Target: the DUF2187 domain-containing protein from Enterococcus.

Target sequence: MKKEIILGQKYEVKPERFHRNMVGTAEKITNGGIIFRVESCELCDRETADAHNREITADYADVKQMVGETYFFS

Starting minibinder: SNSIFDSPVIIKDEKGDGLLIYFEKDKNGNIIVYSESSPHPLIIPSDKSVEEVLEEVRKYLIEELGIDEKIVDEILEALRKEL

The predicted pose of the binder on its target:
Amino acid sequence: MKKEIILGQKYEVKPERFHRNMVGTAEKITNGGIIFRVESCELCDRETADAHNREITADYADVKQMVGETYFFS
Amino acid sequence: SNSIFDSPVIIKDEKGDGLLIYFEKDKNGNIIVYSESSPHPLIIPSDKSVEEVLEEVRKYLIEELGIDEKIVDEILEALRKEL
């Protein structure tokens, strides 16, 4: 069974174009996958994220877990 | 593997990007802390006290992952609530 993706919710995702996991907000589900707005990625992937206007498509299999708002530190 | 926070911990720089850190507890109660940016996880046996866990995590976050001490203190406050 495919994971249930809730639009507007944040997820940990490993996009094929990225070296590392990132955190993104699920914006749209399409036939080609789930479109995520990149909220935070590791620095090695920042240039790739910026080149795609911080929107990256991923498959359901690339989604790792839901992310809560209380675990962001800066 | 069960995430302690039900989420990775996200460290952000001024542009919003940075580092993901994972805090897990295995089925034996061992605490595992790691990041993809380091090849060396921290593994803490289940028989350690809360204060021993916090001190080992503090050292790992500062020394292995290079995280600022003030941010580490905030993370440890959150971790204590889960231990």
């Amino acid at each position: 069974m495919k994971k249930e993706i809730i639009l507007g919710q944040k997820y940990e995702v490993k996009p094929e174009r990225f070296h590392r996991n990132m955190v993104g907000t699920a914006e749209k589900i399409t036939n080609g996958g789930i479109i995520f707005r990149v909220e935070s990625c590791e620095l090695c992937d920042r240039e790739t994220a910026d080149a795609h206007n911080r929107e990256i498509t991923a498959d359901y299999a690339d989604v790792k877990q839901m992310v809560g708002e209380t675990y962001f530190f800066s | 593997s069960n995430s302690i926070f039900d989420s990775p911990v996200i460290i952000k720089d001024e542009k919003g990007d940075g580092l993901l850190i994972y805090f897990e507890k295995d089925k034996n109660g061992n605490i595992i802390v790691y990041s993809e940016s380091s090849p060396h996880p921290l593994i803490i046996p289940s028989d350690k006290s809360v204060e021993e866990v916090l001190e080992e995590v503090r050292k790992y976050l500062i020394e292995e992952l290079g995280i600022d001490e003030k941010i580490v203190d905030e993370i440890l406050e959150a971790l204590r609530k889960e231990l």

Every structure and outcome below is a computed prediction, and none has been confirmed by experiment.

## Variant 1: Ile10Val + Leu20Phe

With Ile10Val + Leu20Phe in the binder, the predicted interaction is greatly strengthened over the starting design. On the binder's second strand, Leu20 touches only target Asn21, whereas Phe20 lies against Met22, Val23, Ser40, Cys41 and Glu42. On the first strand, Val10 gives up contact with target Val23 but keeps Phe72 and the backbone hydrogen bonds to Tyr71 and Phe73.

The broad aromatic ring plausibly covers this surface better than leucine, though the two swaps are not tested apart. Both are carried forward.

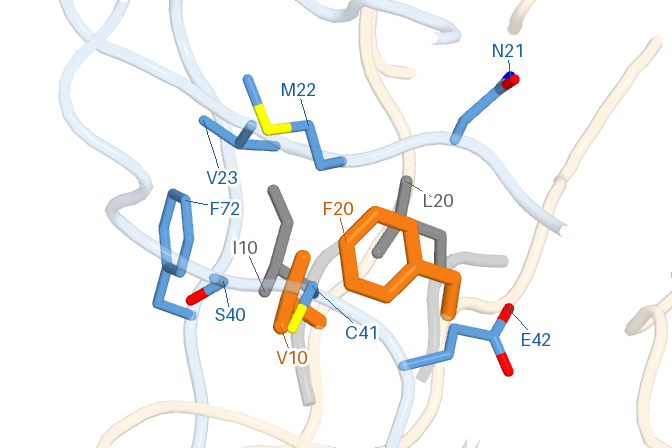
Leu20Phe and Ile10Val, with old side chains in gray, new ones in orange and target residues, including Met22, Val23 and Phe72, in blue. These views use one predicted model apiece and draw its polar contacts as dashes; the description keeps to bonds found in a majority of the models.

## Variant 2: Gly18Asn + Glu36Asp

The prediction for Gly18Asn + Glu36Asp is that it binds far worse than the best design so far. Binder Gly18, in the second strand, makes a backbone hydrogen bond with target Cys41, and loop residue Glu36 meets target Arg20. The variant cannot be placed reliably, so its contacts are unknown. A side chain at position 18 may crowd the closely paired backbones.

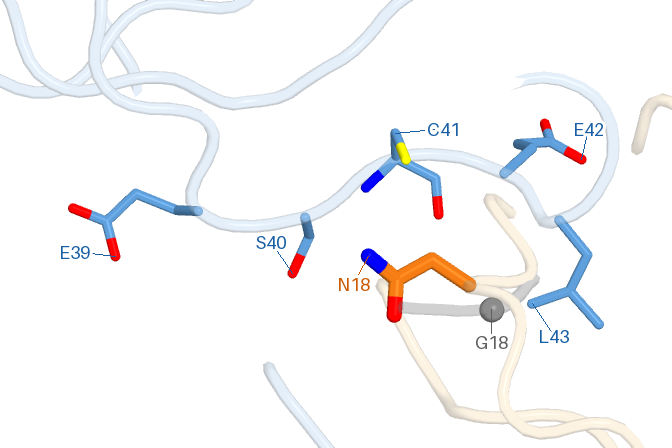
Gly18Asn laid onto the earlier design's pose, near target Ser40, Cys41 and Glu42.

## Variant 3: Pro8Glu + Lys12Asn + Ala78Gln

Pro8Glu + Lys12Asn + Ala78Gln, placed in the best design so far, shifts predicted binding unfavorably. Binder Asn12 keeps the backbone bond to target Phe73, and Gln78 stays against target Tyr71. In the binder's loop, Glu8 gains backbone bonds to target Glu69 and Tyr71 but brings a negative charge beside Glu12. That repulsion may outweigh the added bonds.

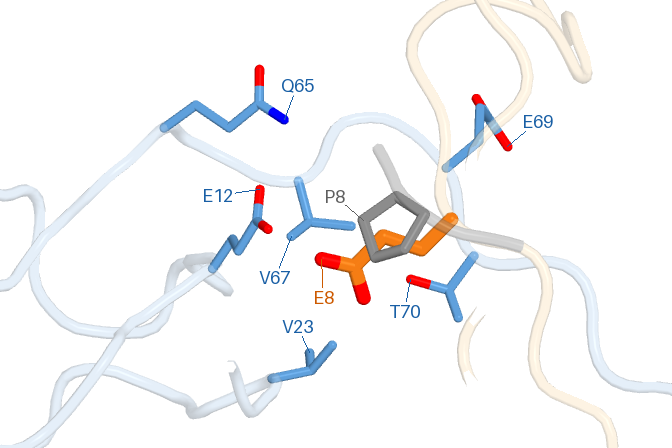
Pro8Glu with target Glu12, Val67 and Glu69.

## Variant 4: Ile11Phe + Gly16Asn

Under Ile11Phe + Gly16Asn, interaction with the target is expected to be strongly disfavored. Binder position 11 only grazes target Phe73 with either side chain. Asn16 loses the hydrogen bond from the glycine backbone to target Ser40, and binder Asp13 and Lys15 lose contact with target Arg46. The start of the second strand may need a backbone shape that glycine adopts most easily.

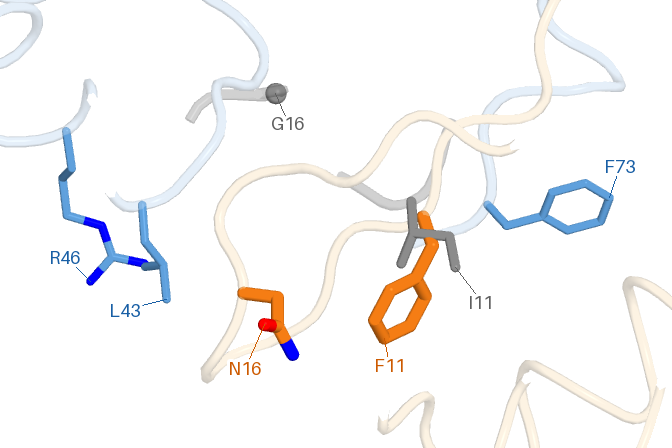
Gly16Asn and Ile11Phe near target Leu43, Arg46 and Phe73, with the old binder laid onto the new pose.

## Variant 5: Lys12Leu + Asp17Ile + Glu74Arg

Predicted affinity for Lys12Leu + Asp17Ile + Glu74Arg goes down sharply. Binder Leu12 adds contacts with target Ser40, Phe72 and Ser74, and Arg74 stays on target Phe73. At binder position 17, aspartate's salt bridges to target Arg46 and Arg54 give way to isoleucine resting against Glu42, Leu43 and Arg46. Binder Asp13 also loses its salt bridge, and Gly16 its hydrogen bond. These mixed changes do not single out a responsible swap.

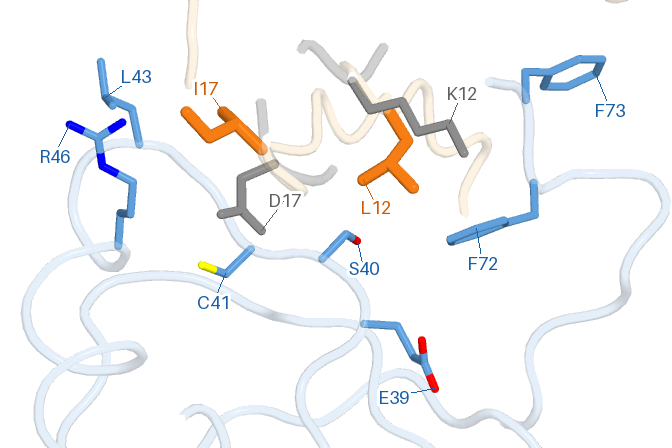
Asp17Ile and Lys12Leu with target Ser40, Leu43, Arg46 and Phe72.

## Variant 6: Phe5Tyr + Tyr22Phe

By the model's reckoning, Phe5Tyr + Tyr22Phe is about as good a binder as the best design so far. Removing the hydroxyl from binder Tyr22 removes hydrogen bonds to target Glu12 and Asn21. Binder position 5 leaves target Tyr71, while its neighbor Ile4 moves in. The lost contacts seem dispensable or compensated for, and neither swap is kept.

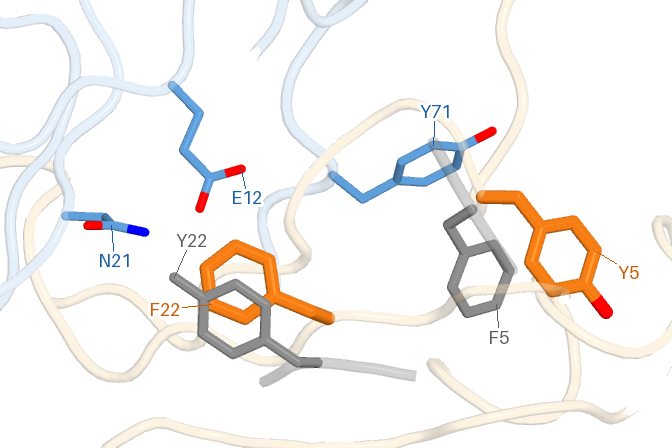
Tyr22Phe and Phe5Tyr with target Glu12, Asn21 and Tyr71.

## Variant 7: Phe5Val + Pro8Asn + Phe20Asn

In the Phe5Val + Pro8Asn + Phe20Asn variant, the modelled interaction is greatly weakened. No dependable bound arrangement emerges. The binder gives up three rings: Phe5 on target Tyr71, Pro8 on target Glu12, and Phe20 on the patch around target Met22 and Val23. A small, polar asparagine is probably poor cover for that patch.

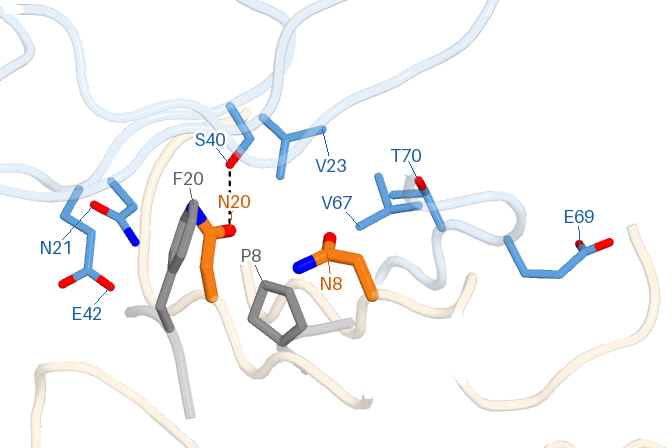
Phe20Asn and Pro8Asn with target Val23, Ser40 and Val67.

## Variant 8: Asp13Leu + Ala78Ser

For Asp13Leu + Ala78Ser, the computed verdict is much worse binding. Leucine cannot form the salt bridge from binder Asp13 to target Arg46, and serine puts a polar group where helical Ala78 meets target Tyr71. The variant's position on the target is too uncertain to show which matters.

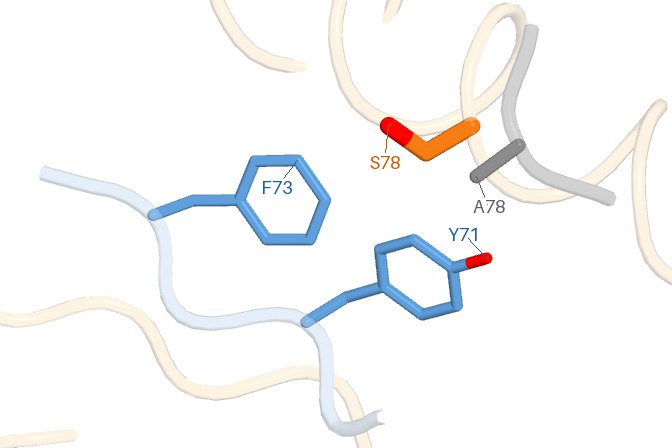
Ala78Ser laid onto the earlier design's pose, beside target Tyr71 and Phe73.

## Variant 9: Val10Tyr + Phe20His

Adding Val10Tyr + Phe20His to the best design so far shifts predicted binding very unfavorably. The model settles on no trustworthy complex. Tyrosine may be too bulky where binder Val10 pairs with target Tyr71 and Phe73, and histidine offers the patch around target Val23 a smaller, more polar ring than phenylalanine.

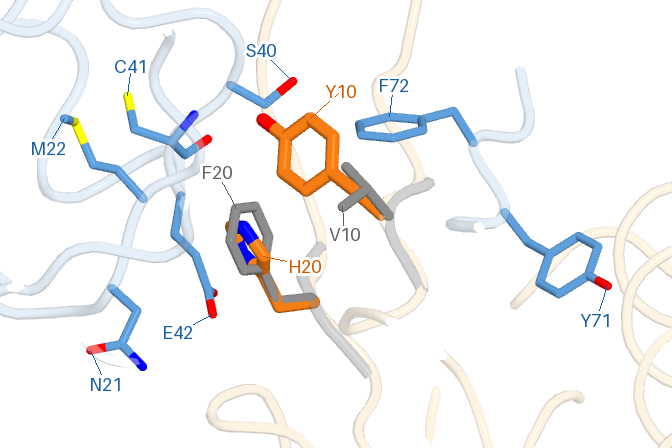
Phe20His and Val10Tyr laid onto the earlier design's pose, with target Met22, Cys41, Tyr71 and Phe72.

## Variant 10: Gly16Ser + Asp17Arg + Glu74Ala

Under Gly16Ser + Asp17Arg + Glu74Ala, binding is predicted to be heavily disfavored. With no reliable placement, only the old contacts offer clues. Binder Asp17 sits by target Arg46 and Arg54, which would likely repel an arginine. The binder also loses the flexibility of Gly16 and most of the Glu74 side chain that lies on target Phe73.

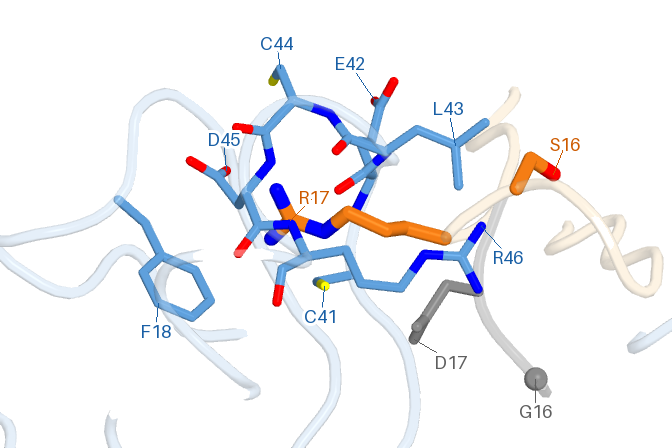
Asp17Arg and Gly16Ser laid onto the earlier design's pose, near target Cys41, Leu43 and Arg46.

## Variant 11: Ser7Asn + Val10Tyr + Ile71Met

Predicted affinity for Ser7Asn + Val10Tyr + Ile71Met falls steeply. Binder Asn7 adds hydrogen bonds to the backbone of target Gly68 and Glu69. Tyr10 keeps the strand pairing and reaches target Val23 and Thr70, while Met71 in the binder's helix adds target Ser74. Binder Pro8 leaves target Glu12, but the changes are mostly gains and do not explain the drop.

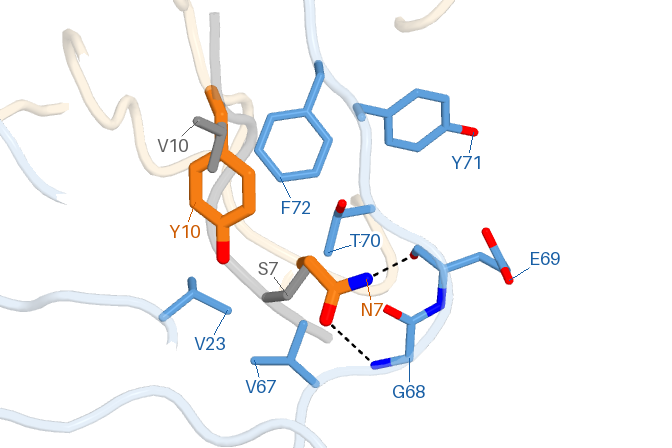
Ser7Asn and Val10Tyr with target Val23, Gly68, Glu69 and Phe72.

## Variant 12: Ser7Pro + Asp17Glu

The model rates Ser7Pro + Asp17Glu a far weaker binder than the best design so far. In the binder's loop, Pro7 loses serine's contacts with target Val67 and Thr70. The longer Glu17 keeps the salt bridge to target Arg54, but loses the one to Arg46 and the hydrogen bond to Cys41. A stiffened loop or a poorer fit at position 17 could be responsible.

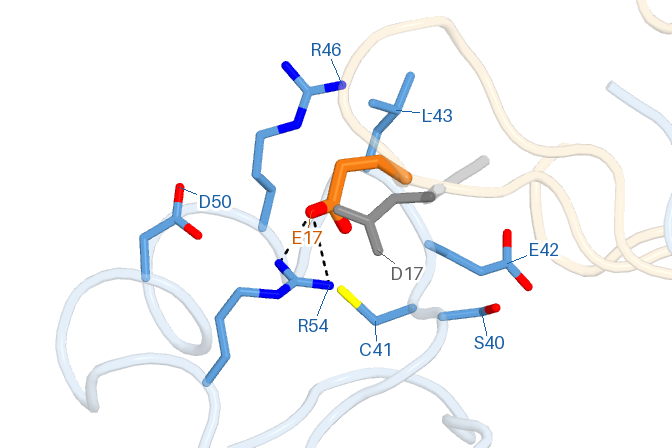
Asp17Glu with target Cys41, Leu43, Arg46 and Arg54.

## Variant 13: Pro8Ser + Lys15Trp + Gly16Asn

In the Pro8Ser + Lys15Trp + Gly16Asn variant, the predicted interaction is severely weakened. Replacing binder Lys15 removes a positive charge beside target Arg46, yet no convincing bound structure results. Every variant so far that replaces binder Gly16, whose backbone bonds to target Ser40, fares badly. This suggests the glycine matters, although it is never changed alone.

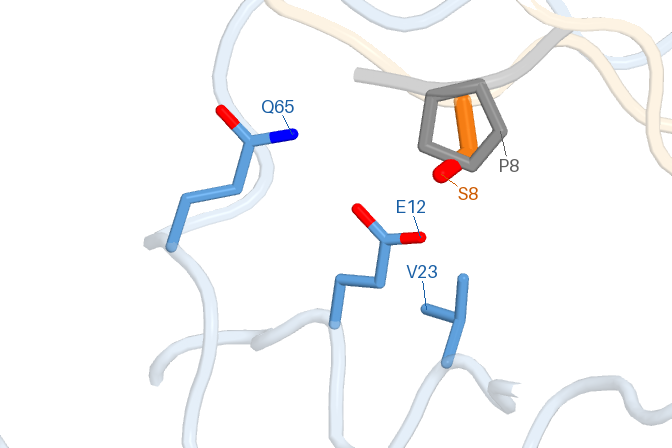
Pro8Ser laid onto the earlier design's pose, with target Glu12, Val23 and Gln65.

## Variant 14: Lys12Arg + Phe20Tyr + Tyr22Arg

The prediction for Lys12Arg + Phe20Tyr + Tyr22Arg is that it binds far worse. Binder Arg12 adds contact with target Phe72, and Arg22 replaces tyrosine's hydrogen bonds with a salt bridge to target Glu12. Tyr20 retains the ring contacts and adds hydrogen bonds to target Val23 and Ser40. The contacts do not account for the loss, though burying a hydroxyl may cost more than its bonds return.

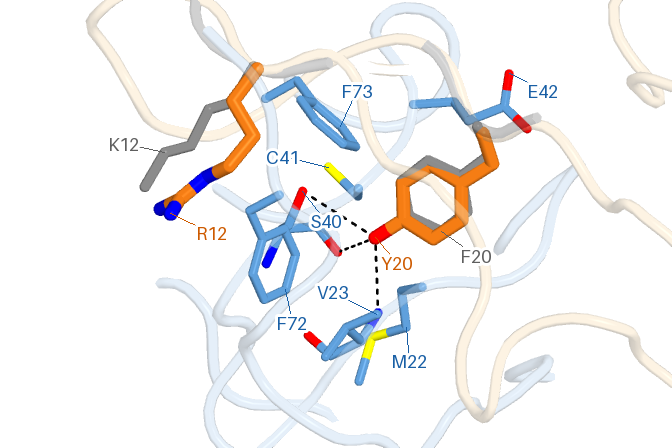
Phe20Tyr and Lys12Arg with target Val23, Ser40 and Phe72.

## Variant 15: Val10Met + Lys12Phe + Ala78Trp

Val10Met + Lys12Phe + Ala78Trp, placed in the best design so far, moves modelled binding sharply for the worse. Each bulkier binder side chain touches more of the target: Met10 adds Val23, Phe12 adds Ser40, Phe72 and Ser74, and Trp78 adds Phe73. The backbone pairing survives too, so the contacts leave this result unexplained.

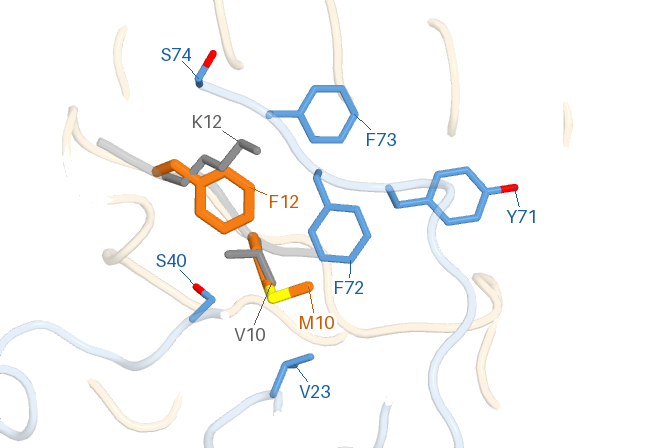
Val10Met and Lys12Phe with target Val23, Ser40, Phe72 and Ser74.

## Variant 16: Asp6His + Phe20Tyr

Under Asp6His + Phe20Tyr, interaction with the target is expected to be disfavored. In the binder's loop, His6 gains a backbone bond to target Gly68, and Tyr20 again hydrogen bonds to target Val23 and Ser40. Both Tyr20 variants lose ground, which fits a penalty for stripping water from the hydroxyl, though neither isolates it.

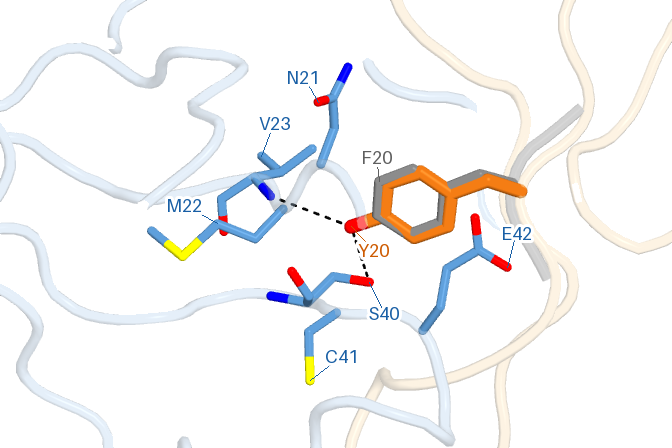
Phe20Tyr with target Met22, Val23, Ser40 and Cys41.

## Variant 17: Ile11Val + Asp17Ile + Glu74Lys

Predicted affinity for Ile11Val + Asp17Ile + Glu74Lys goes up sharply. Binder Ile17 trades aspartate's salt bridges for contact with target Leu43 and Arg46, plausibly using the nonpolar stretch of the arginine side chain. Val11 only skims the target, and Lys74 stays on target Phe73. Binder Pro8 shifts from target Glu12 to Gln65 and Val67, while Val9 gains target Tyr71. All three swaps are carried forward.

Asp17Ile also appears in variant 5, with the opposite outcome. The accompanying swaps therefore matter, and the salt bridges at position 17 are not essential to predicted binding.

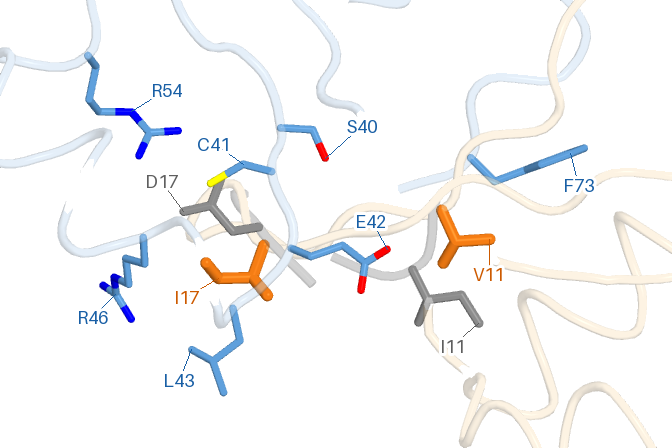
Asp17Ile and Ile11Val with target Leu43, Arg46, Arg54 and Phe73.

## Variant 18: Val11Met + Ile17Pro + Phe20Trp

By the model's reckoning, Val11Met + Ile17Pro + Phe20Trp is a much weaker binder than the best design so far. Its placement is too uncertain to give contacts. Proline may distort the binder's second strand beside target Cys41. Tryptophan may overfill the site of Phe20, which now lies against target Glu12, Asn21, Met22, Val23 and Val67.

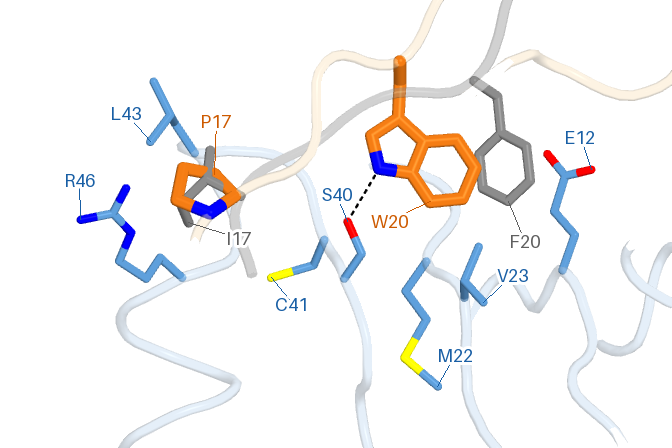
Phe20Trp and Ile17Pro with target Met22, Val23, Leu43 and Arg46.

## Variant 19: Ile17Ala + Ile71Val

In the Ile17Ala + Ile71Val variant, the computed interaction is greatly weakened. Binder Ala17 no longer reaches target Leu43 and only brushes Arg46, while Val71 draws back from target Phe73 and Ser74. The backbone bond between binder Gly16 and target Cys41 also goes. Both swaps trim nonpolar side chains, so lost packing at either site or both is a likely cause.

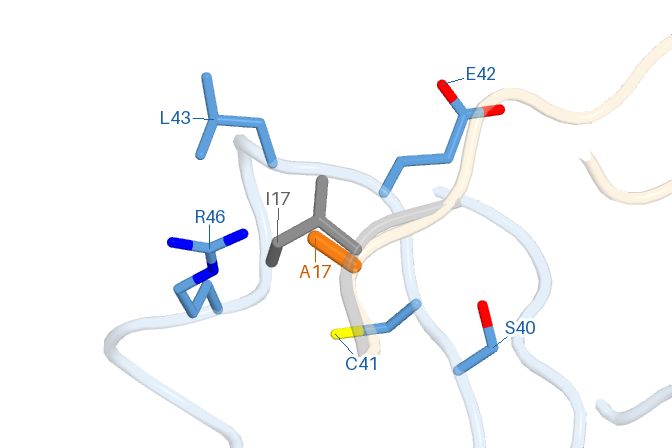
Ile17Ala with target Cys41, Leu43 and Arg46.

## The best design

The best design overall is variant 17, which carries Ile10Val + Ile11Val + Asp17Ile + Leu20Phe + Glu74Lys and is predicted to bind far better than the start.

Final sequence: SNSIFDSPVVVKDEKGIGLFIYFEKDKNGNIIVYSESSPHPLIIPSDKSVEEVLEEVRKYLIEELGIDEKIVDKILEALRKEL

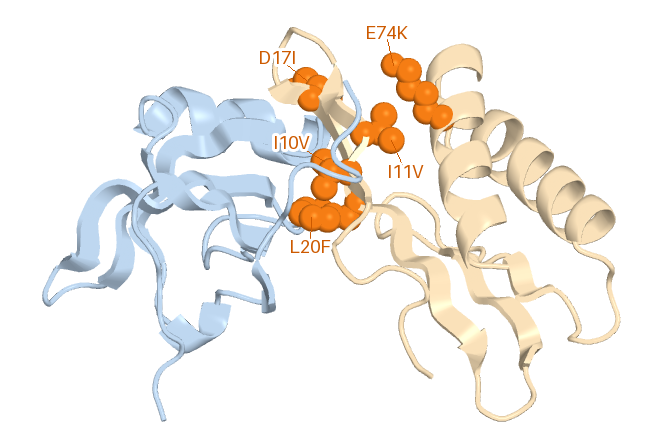
The whole final complex, with the target in pale blue, the binder in pale orange and side chains that differ from the start as orange spheres.

## What this target wants

The predictions favor a binder that pairs backbone to backbone with two stretches of the target. Binder Val10 and Lys12 bond along target Tyr71 to Phe73, while binder Gly16 and Gly18 bond to target Cys41. Since every variant combines swaps, the side-chain preferences are inferences: compact at position 10, lysine at 12, and glycine at 16 and 18.

Around this pairing, the predictions favor well-fitted nonpolar contact. That means phenylalanine at binder position 20 against target Met22 and Val23, and isoleucine at 17 against target Leu43 and Arg46, at least alongside binder Val11 and Lys74. The binder's helix covers target Phe73 with Ile71, Lys74 and Ile75, and meets target Tyr71 with the small Ala78. The hydroxyl of binder Tyr22 appears optional.

On the binder, the predictions argue against polar or larger replacements for Phe20, bulk at position 10, and side chains at 16 or 18. They also disfavor alanine, proline, arginine or glutamate at 17, and an acid at 8 beside target Glu12. Extra contacts alone are a poor guide, since several variants add them and are still predicted to bind worse.